# Editing a nanobody against a halobacterial hydrolase

Our target is a hydrolase from Halobacteria.

Here is its sequence: MSVDYDSLAFERLGHASVRIETDDGTVVYVDPWSDVLEGEPGDGDVVFVTHDDFDHYDPDAIEAVAGKDATVAVYEDVDTADLTFDVVDLPYEGEVTVDGIDVRTVPAYNDPGGDHVDDDGEPFHADGEVIGLILDLEGTTVYVPSDTDFLPHHEGIRADVFVPPIGGHFTMDRHEAADFARSVEPELVLPVHYDTFDPIETDPEAFASDVEDAGIRVELF

And here is the starting nanobody, numbered sequentially along the chain: EVQLVESGGGLVQPGGSLRLSCAASGFDIDLYIMSWVRQAPGKGLEWIGRINLFGSTDYNPSLESLVTISRDNSKNTLYLQMNSLRAEDTATYYCARGDPLKRRPLGGLNYWGQGTTVTVSS

The predicted pose of the binder on its target:
């Protein structure tokens, strides 16, 4: 299902895999994953990868979505030896331009003092392992925070479209994500990263209601 | 305490089949990437394949037609099915726990079993 905002069309392939098409026909993928991808669309002009988890870095999915002259931009900490593409490195925190798209990267990780830890007490996402992306697409800012908790350095970030994980367990849950959405003050929220597996099952309608009570549009896509 | 105990090794004739087991304790195997790795006498480690928390498997291309990885979450046990065994499949077979989420190849295999030996000989 496609959701329109401004000149952008958003499609959730499933889980955290998102396709964005601009009015001029540029196609952007974020974190394509074979398990939710259908076929080999081959229409991607730019493919972004936020980190090296199985559900976010998938070389077969990247090959399947990438067009002939696609730019593949990957967080520099990801080992991309198994890709056949030349890779544009994305920094942990900074600004780059990728194929004419202005990108700001934001540190993403689980709260070191929080509950999103494995059986050994180690955070699922340590500081340095994940980036969030703020993309400027035709004057509209799209913030994909990726696998993170809501952290103090997120205060003050604004974007027009906010694409948060809401599933909990590995990432912020729907309550934390609603708090994050209120901090970002977007025009549109598109939740991702939920219900794909038993541990990240949640109530997306309750999330939407919570955020909509603050006057922010939410689309379950 | 994390423990992994392989079993099911032994002597098998060429052309035979064998299923190895890896009993895990101290963690839930369906919350981690689990791998099988082997080491033939005098050789380096050879990654066989893995199963992720989704149940999806990924195999060494040279072995992918010969092996199947599965698990039984209710028994907290990982399996390696091997078919059409040959003398060159003689090795010590290890199961290993990887990161919960990270896709890295052999890197990040932090806990290993002691191994079970498979000998393929007539």
């Amino acid at each position: 299902m496609s959701v329109d905002y401004d000149s952008l069309a958003f499609e959730r392939l499933g889980h955290a895999s998102v396709r964005i098409e601009t009015d001029d026909g540029t196609v952007v993928y974020v974190d394509p994953w074979s398990d939710v991808l259908e076929g080999e669309p081959g229409d991607g002009d730019v493919v972004f990868v936020t980190h090296d988890d199985f559900d976010h870095y998938d070389p077969d999915a990247i090959e399947a979505v990438a067009g002939k002259d696609a730019t593949v931009a990957v967080y520099e900490d990801v080992d991309t030896a198994d890709l056949t593409f030349d890779v544009v490195d994305l920094p942990y925190e900074g600004e780059v331009t990728v194929d004419g798209i202005d990108v700001r990267t934001v540190p993403a990780y689980n709260d070191p003092g929080g509950d999103h830890v494995d059986d050994d007490g180690e955070p699922f996402h340590a500081d340095g392992e994940v980036i969030g992306l703020i993309l400027d697409l035709e004057g509209t800012t799209v913030y994909v925070p990726s696998d993170t908790d809501f952290l103090p350095h997120h205060e003050g970030i604004r974007a027009d479209v906010f694409v948060p994980p809401i599933g909990g367990h590995f990432t912020m849950d729907r309550h934390e994500a609603a708090d994050f959405a209120r901090s970002v003050e977007p025009e549109l929220v598109l939740p991702v990263h939920y219900d794909t597996f038993d541990p990240i099952e949640t109530d997306p309608e309750a999330f939407a209601s919570d955020v909509e009570d603050a006057g922010i549009r939410v689309e379950l896509f | 305490e994390v423990q992994l105990v392989e079993s099911g090794g032994g002597l098998v004739q060429p052309g035979g089949s064998l299923r190895l087991s890896c009993a895990a304790s101290g963690f839930d195997i369906d919350l981690y990437i689990m791998s099988w790795v082997r080491q033939a006498p005098g050789k380096g480690l050879e990654w066989i394949g893995r199963i992720n928390l989704f149940g999806s498997t990924d195999y060494n291309p040279s072995l992918e037609s010969l092996v199947t990885i599965s698990r039984d979450n209710s028994k907290n046990t990982l399996y390696l099915q091997m078919n059409s065994l040959r003398a060159e499949d003689t090795a010590t077979y290890y199961c290993a726990r990887g990161d919960p989420l990270k896709r890295r190849p052999l890197g990040g295999l932090n806990y290993w079993g002691q191994g079970t030996t498979v000998t393929v000989s007539s």

Every structure and binding outcome you will meet comes from a computational prediction, and none has been measured.

## CDR2 and CDR3 around the target's aromatic residues

Our first mutant is F54P, in CDR2, and built into the starting design it is predicted to tighten binding. The binder's Phe54 touches only the target's Phe197. Proline keeps that contact and also reaches Trp33 and the target's own Phe54, while the binder's Leu53 and Leu101 pick up the target's Phe54 and His125, respectively. The compact ring plausibly lets the loop settle closer to these aromatic side chains. We keep Pro54, and this becomes the current lead.

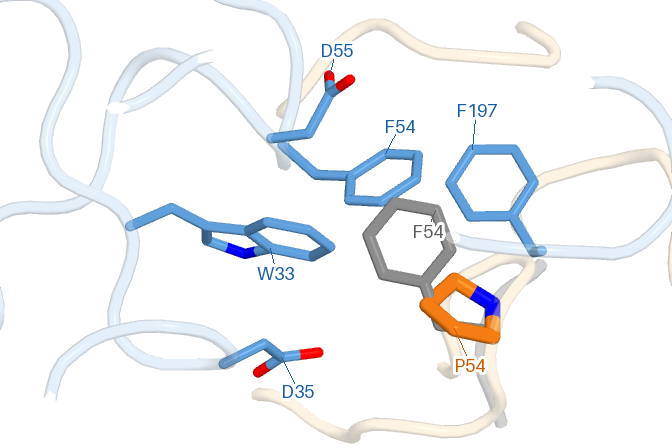
F54P beside the target's Trp33, Phe54 and Phe197, with the old side chain in gray, the new one in orange and target residues in blue. The close-ups each come from a single predicted structure, whose polar contacts are dashed; the text goes by what most predictions agree on, which may be fewer bonds.

Next comes S56K+L101E, and if the binder takes on this pair, its engagement will likely be badly impaired. In the current lead, Ser56 of CDR2 just grazes the target's Asp35. Leu101 of CDR3 nestles against the target's Asp53, Phe124, His125 and Phe170, and shares a backbone hydrogen bond with its Phe54. The mutant cannot be placed reliably on the target. Burying a negative charge among aromatic rings and beside an aspartate looks costly, though we cannot separate the two edits.

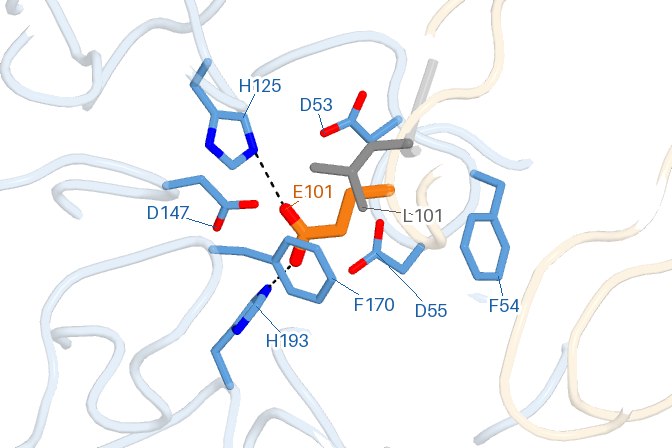
L101E among the target's Asp53, Phe54, Asp55, His125 and Phe170.

For L101F+R104P, both in CDR3, the direction of predicted binding is downward. Phenylalanine keeps the backbone hydrogen bond but loses leucine's contacts with the target's Phe124 and His125. Proline gives up the salt bridge from Arg104 to the target's Asp52, and the binder's neighboring Arg103 loses its backbone bond to that aspartate. Contacts gained elsewhere evidently do not compensate, and either edit could be responsible.

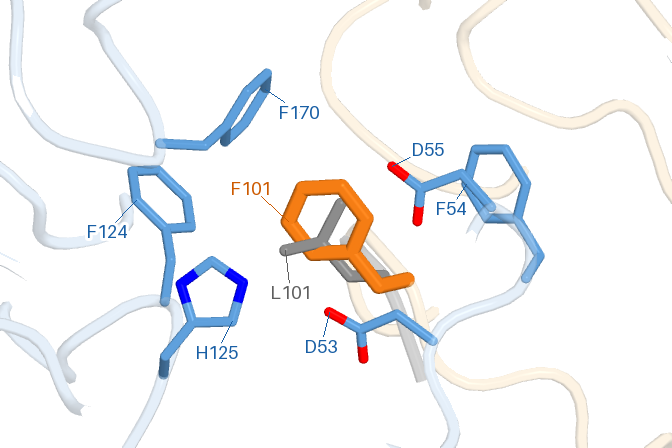
L101F with the target's Asp53, Phe54, Phe124, His125 and Phe170.

Engineered into the current lead, P100F is expected to loosen binding sharply. Pro100, in CDR3, rests against the target's Phe124, and with phenylalanine there, no convincing complex emerges. You might think one aromatic ring would welcome another. But proline is small and restrains the backbone, and it may be what positions Leu101 next door.

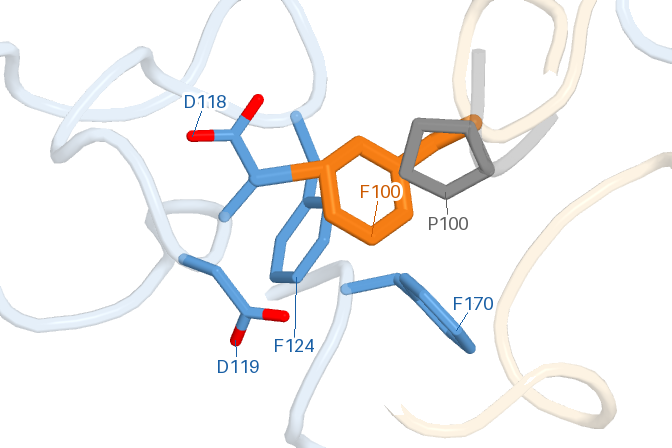
P100F near the target's Asp118, Asp119, Phe124 and Phe170.

Back in CDR2, give the binder L53I and its engagement will likely be impaired. Leu53 lies against the target's Phe54 and Phe170, whereas the isoleucine mutant has no dependable arrangement for us to inspect. These side chains are the same size and both hydrophobic, so shape is the natural suspect: isoleucine branches closer to the backbone and may fit the rings less well.

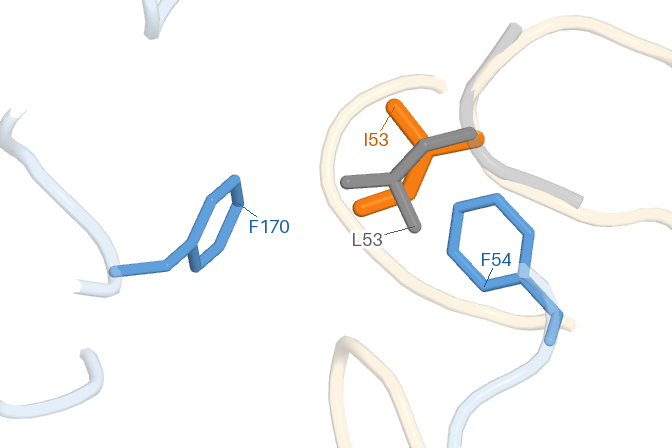
L53I beside the target's Phe54 and Phe170.

## CDR1, CDR3 and the target's aspartate-rich loop

Now take Y32K, in CDR1. Predicted binding heads steeply downward. Tyr32 leans on the target's Asp119 and hydrogen bonds to both its side chain and its backbone. With lysine, the binder's position becomes uncertain. A positive charge seems a natural partner for aspartate, but it apparently cannot replace a rigid ring carrying a well-placed hydroxyl.

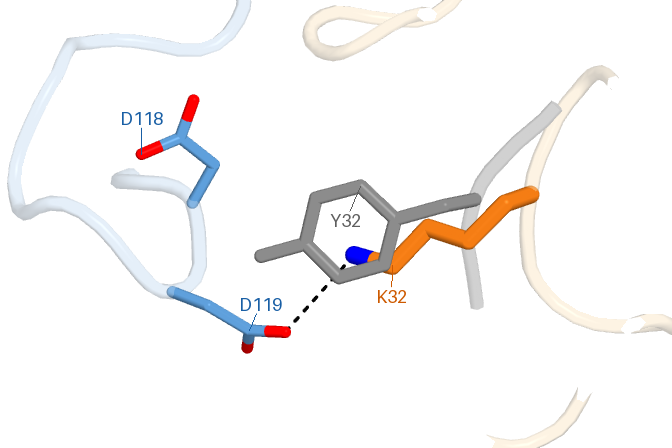
Y32K next to the target's Asp118 and Asp119.

Introduced together, Y32H+L101M are predicted to weaken binding greatly. Histidine is shorter than tyrosine and may fall short of the target's Asp119. Methionine offers a flexible chain where branched leucine meets the target's Phe124, His125 and Phe170. No trustworthy complex comes out, so these remain guesses, and we cannot divide the blame.

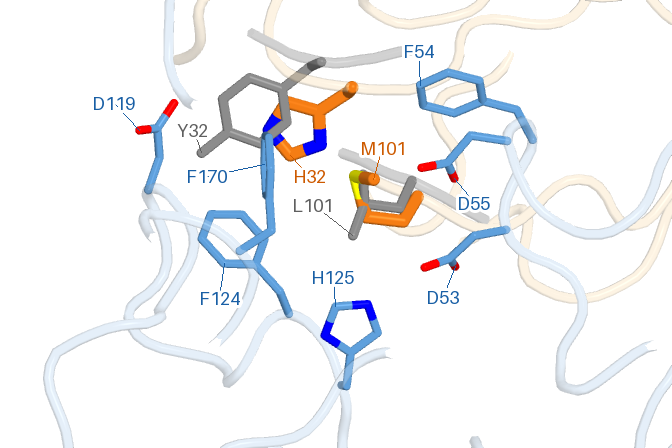
Y32H and L101M with the target's Asp119, Phe124, His125 and Phe170.

If the binder takes on Y111L, at the far end of CDR3, we expect its hold to weaken. Tyr111 lies against the target's Asp120 and hydrogen bonds to it, while leucine makes no lasting contact. The binder's Tyr32 also loses its bond to the backbone of the target's Asp119. Leucine has no polar group to offer, which probably makes it a poor partner for this acidic stretch.

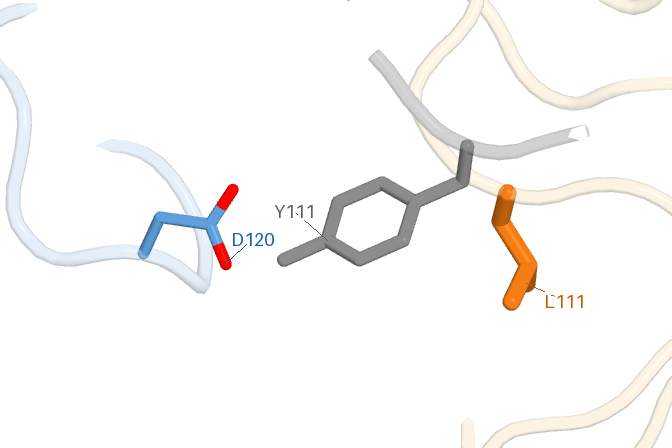
Y111L beside the target's Asp120.

## CDR2 opposite the target's Phe54 and Asp35

For N52Y+S56T, both in CDR2, predicted binding moves upward. Tyrosine touches the target's Phe54, as asparagine does, but brings an aromatic ring to the encounter. Where serine only brushes the target's Asp35, threonine sits against it and forms a hydrogen bond. Either change could help, and we have no mutant testing one without the other. Both join Pro54 in the current lead.

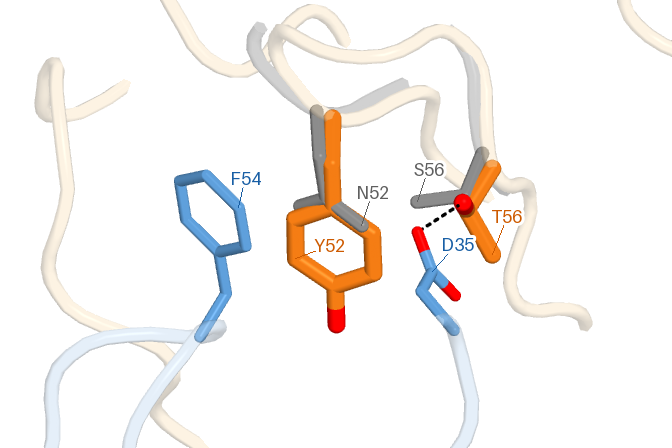
N52Y and S56T with the target's Phe54 and Asp35.

Put Y52H into that design, and modelled binding becomes much looser. Histidine still touches the target's Phe54, and the binder even gains contacts, from Leu101 to the target's His125 and from Tyr111 to its Asp120. So the contacts do not explain this result. Perhaps a smaller, more polar ring covers the phenylalanine less well.

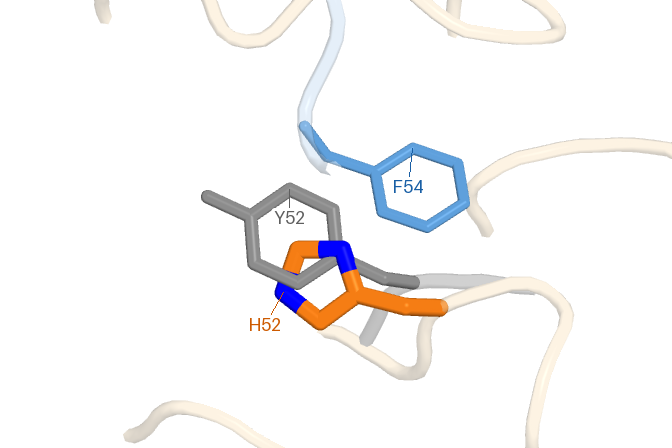
Y52H beside the target's Phe54.

## Around the target's Asp119, Phe124 and Phe170

Should the binder take on Y32M, its engagement will likely suffer severely. Methionine finds no steady partner, so the hydrogen bonds and close fit with the target's Asp119 all go. Over in CDR2, Pro54 also loses the target's Trp33. Taken with the lysine mutant, this suggests that a flexible chain, charged or hydrophobic, is no substitute for Tyr32.

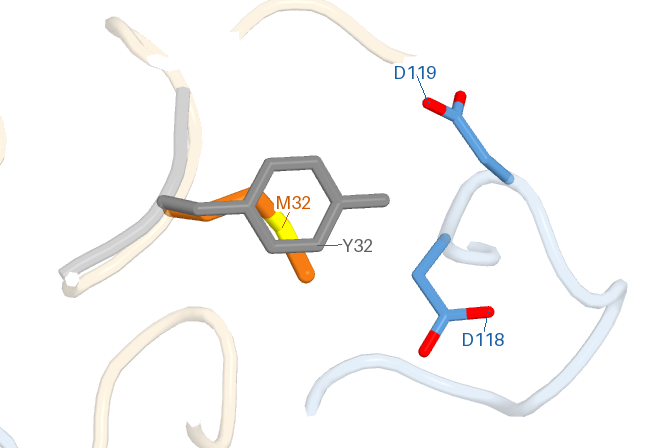
Y32M near the target's Asp118 and Asp119.

What about L101W? The predicted direction is down, and by a long way. Leu101 in the current lead fits against the target's Asp53, Phe124 and Phe170, and the tryptophan mutant finds no reliable seat at all. The simplest reading is that the double ring is too bulky for the space.

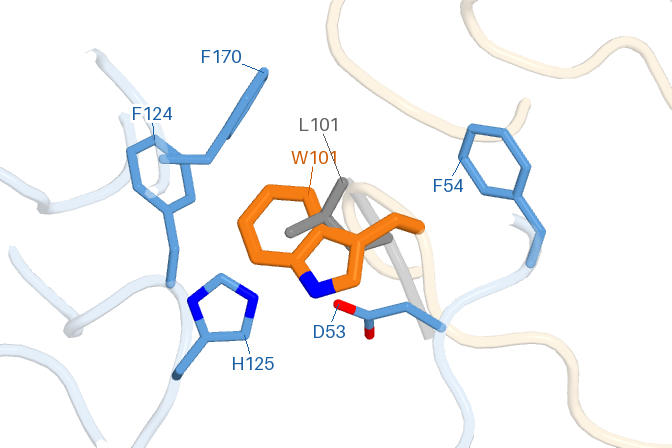
L101W among the target's Asp53, Phe54, Phe124, His125 and Phe170.

At the same position, L101G is computed to loosen binding drastically. Glycine keeps the backbone hydrogen bond to the target's Phe54, but the contacts with its Asp53, Phe124 and Phe170 vanish with the side chain. The binder's Tyr32, Pro54 and Thr56 lose some contact too. The backbone bond alone seems insufficient, so this space apparently needs filling, with a side chain of suitable size.

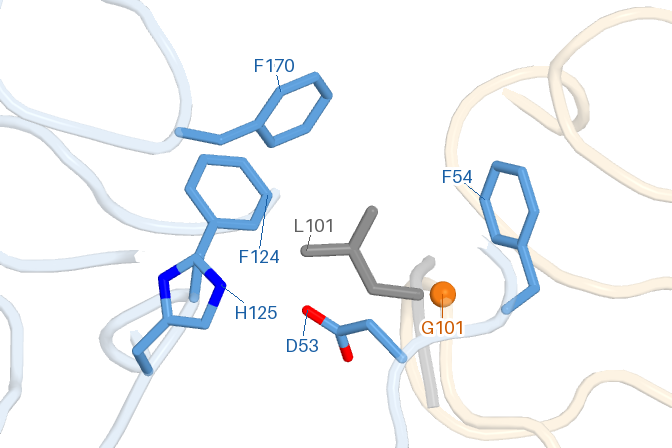
L101G with the target's Asp53, Phe54, Phe124, His125 and Phe170.

If we give the binder Y52F+P100I, its engagement will likely be far poorer. Phe52 still meets the target's Phe54, and Ile100 keeps the target's Phe124 while adding its Asp118. The losses lie elsewhere: the binder's Tyr32 gives up much of its contact with the target's Asp119, and Arg97 of CDR3 loses its salt bridge to the target's Asp120. Replacing proline may disturb the fit along this loop, but the missing hydroxyl at position 52 could matter too.

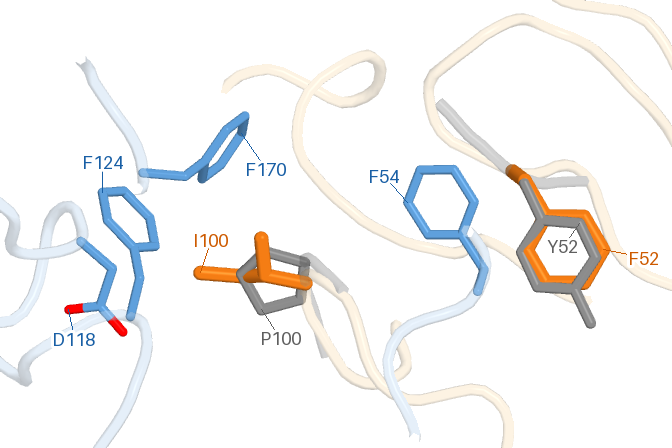
Y52F and P100I with the target's Phe54, Asp118, Phe124 and Phe170.

## CDR1 and the surroundings of the target's Phe54

With D30S, in CDR1, the direction of predicted binding is upward. Neither aspartate nor serine makes steady contact with the target here. Elsewhere, the binder's Lys102 gains salt bridges to the target's Asp52 and Asp53, and Leu101 regains the target's His125, although Lys102 and Arg103 give up hydrogen bonds to the target's backbone. No direct contact explains the gain, but removing a negative charge may ease repulsion from this very acidic protein. Ser30 goes into the current lead.

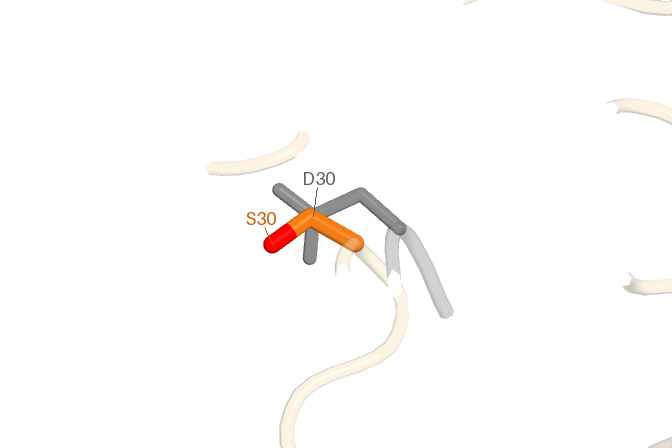
D30S, with no target residue close enough to be drawn.

Engineered into the current lead, I33L+L101H is predicted to weaken binding severely. Ile33 of CDR1 only skims the target's Phe54, while Leu101 is surrounded by the target's Asp53, Phe124, His125 and Phe170. The mutant yields no credible complex. Given the other results at position 101, polar histidine is the likelier culprit, though the pair does not prove it.

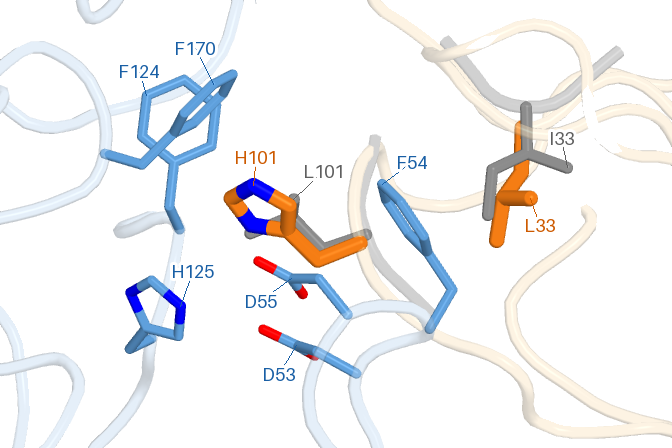
I33L and L101H with the target's Asp53, Phe54, Phe124, His125 and Phe170.

If the binder takes on Y52W, its engagement will likely be greatly impaired. Tyr52 rests on the target's Phe54, and with tryptophan we can no longer say where the binder sits. The larger ring may crowd the site. Since histidine also fares badly, being aromatic is evidently not enough here.

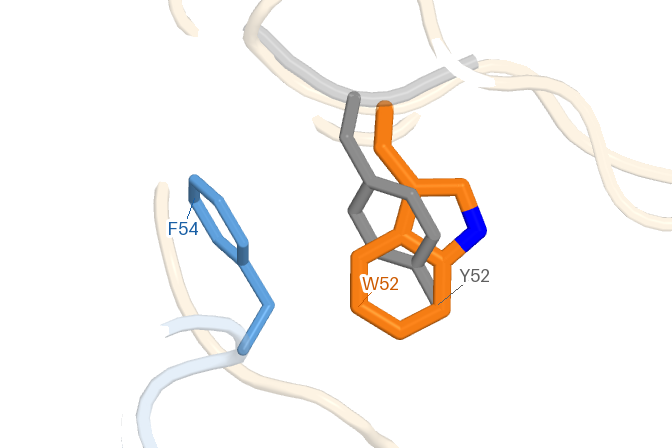
Y52W next to the target's Phe54.

## The interface as a whole

The best design overall carries D30S+N52Y+F54P+S56T, and it is predicted to bind far better than the starting nanobody, with a confidently modelled interface.

Here is its sequence: EVQLVESGGGLVQPGGSLRLSCAASGFDISLYIMSWVRQAPGKGLEWIGRIYLPGTTDYNPSLESLVTISRDNSKNTLYLQMNSLRAEDTATYYCARGDPLKRRPLGGLNYWGQGTTVTVSS

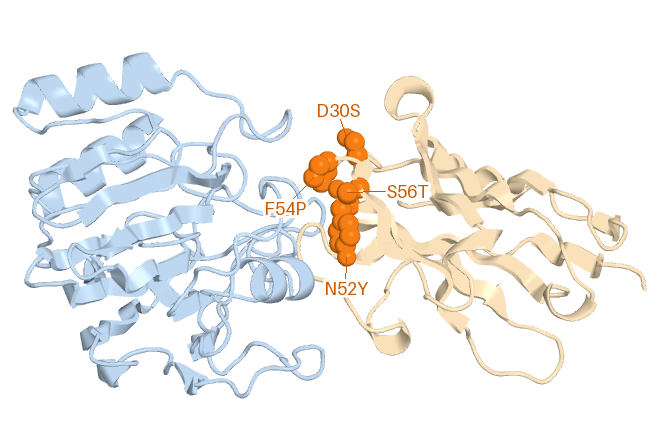
The whole final complex, with the target in pale blue, the binder in pale orange and side chains that differ from the start as orange spheres.

So what does this target want? Against its aromatic residues, the predictions favor closely fitted, largely hydrophobic side chains. In CDR3, that means Leu101 among the target's Phe124, His125 and Phe170, with Pro100 alongside. In CDR2, it means Tyr52, Leu53 and Pro54 gathered around the target's Phe54, with the proline also reaching its Trp33 and Phe197.

Against the acidic residues, the predictions favor hydrogen bond donors and well-placed positive charges. The binder's Tyr32 meets the target's Asp119, Tyr111 and Arg97 meet its Asp120, and Thr56 meets its Asp35. The binder's Lys102 bridges to the target's Asp52, Asp53 and Glu129, although no mutant tests Lys102 or Arg97. Even without a direct contact, neutral serine is preferred to aspartate at binder position 30.

As for what to avoid in the binder, the predictions argue against tryptophan or histidine at 52, isoleucine at 53, a bulky ring at 100, and giving up the tyrosines at 32 and 111. And they favor leaving Leu101 alone, since every mutant that changes it, singly or in a pair, is predicted to bind less well.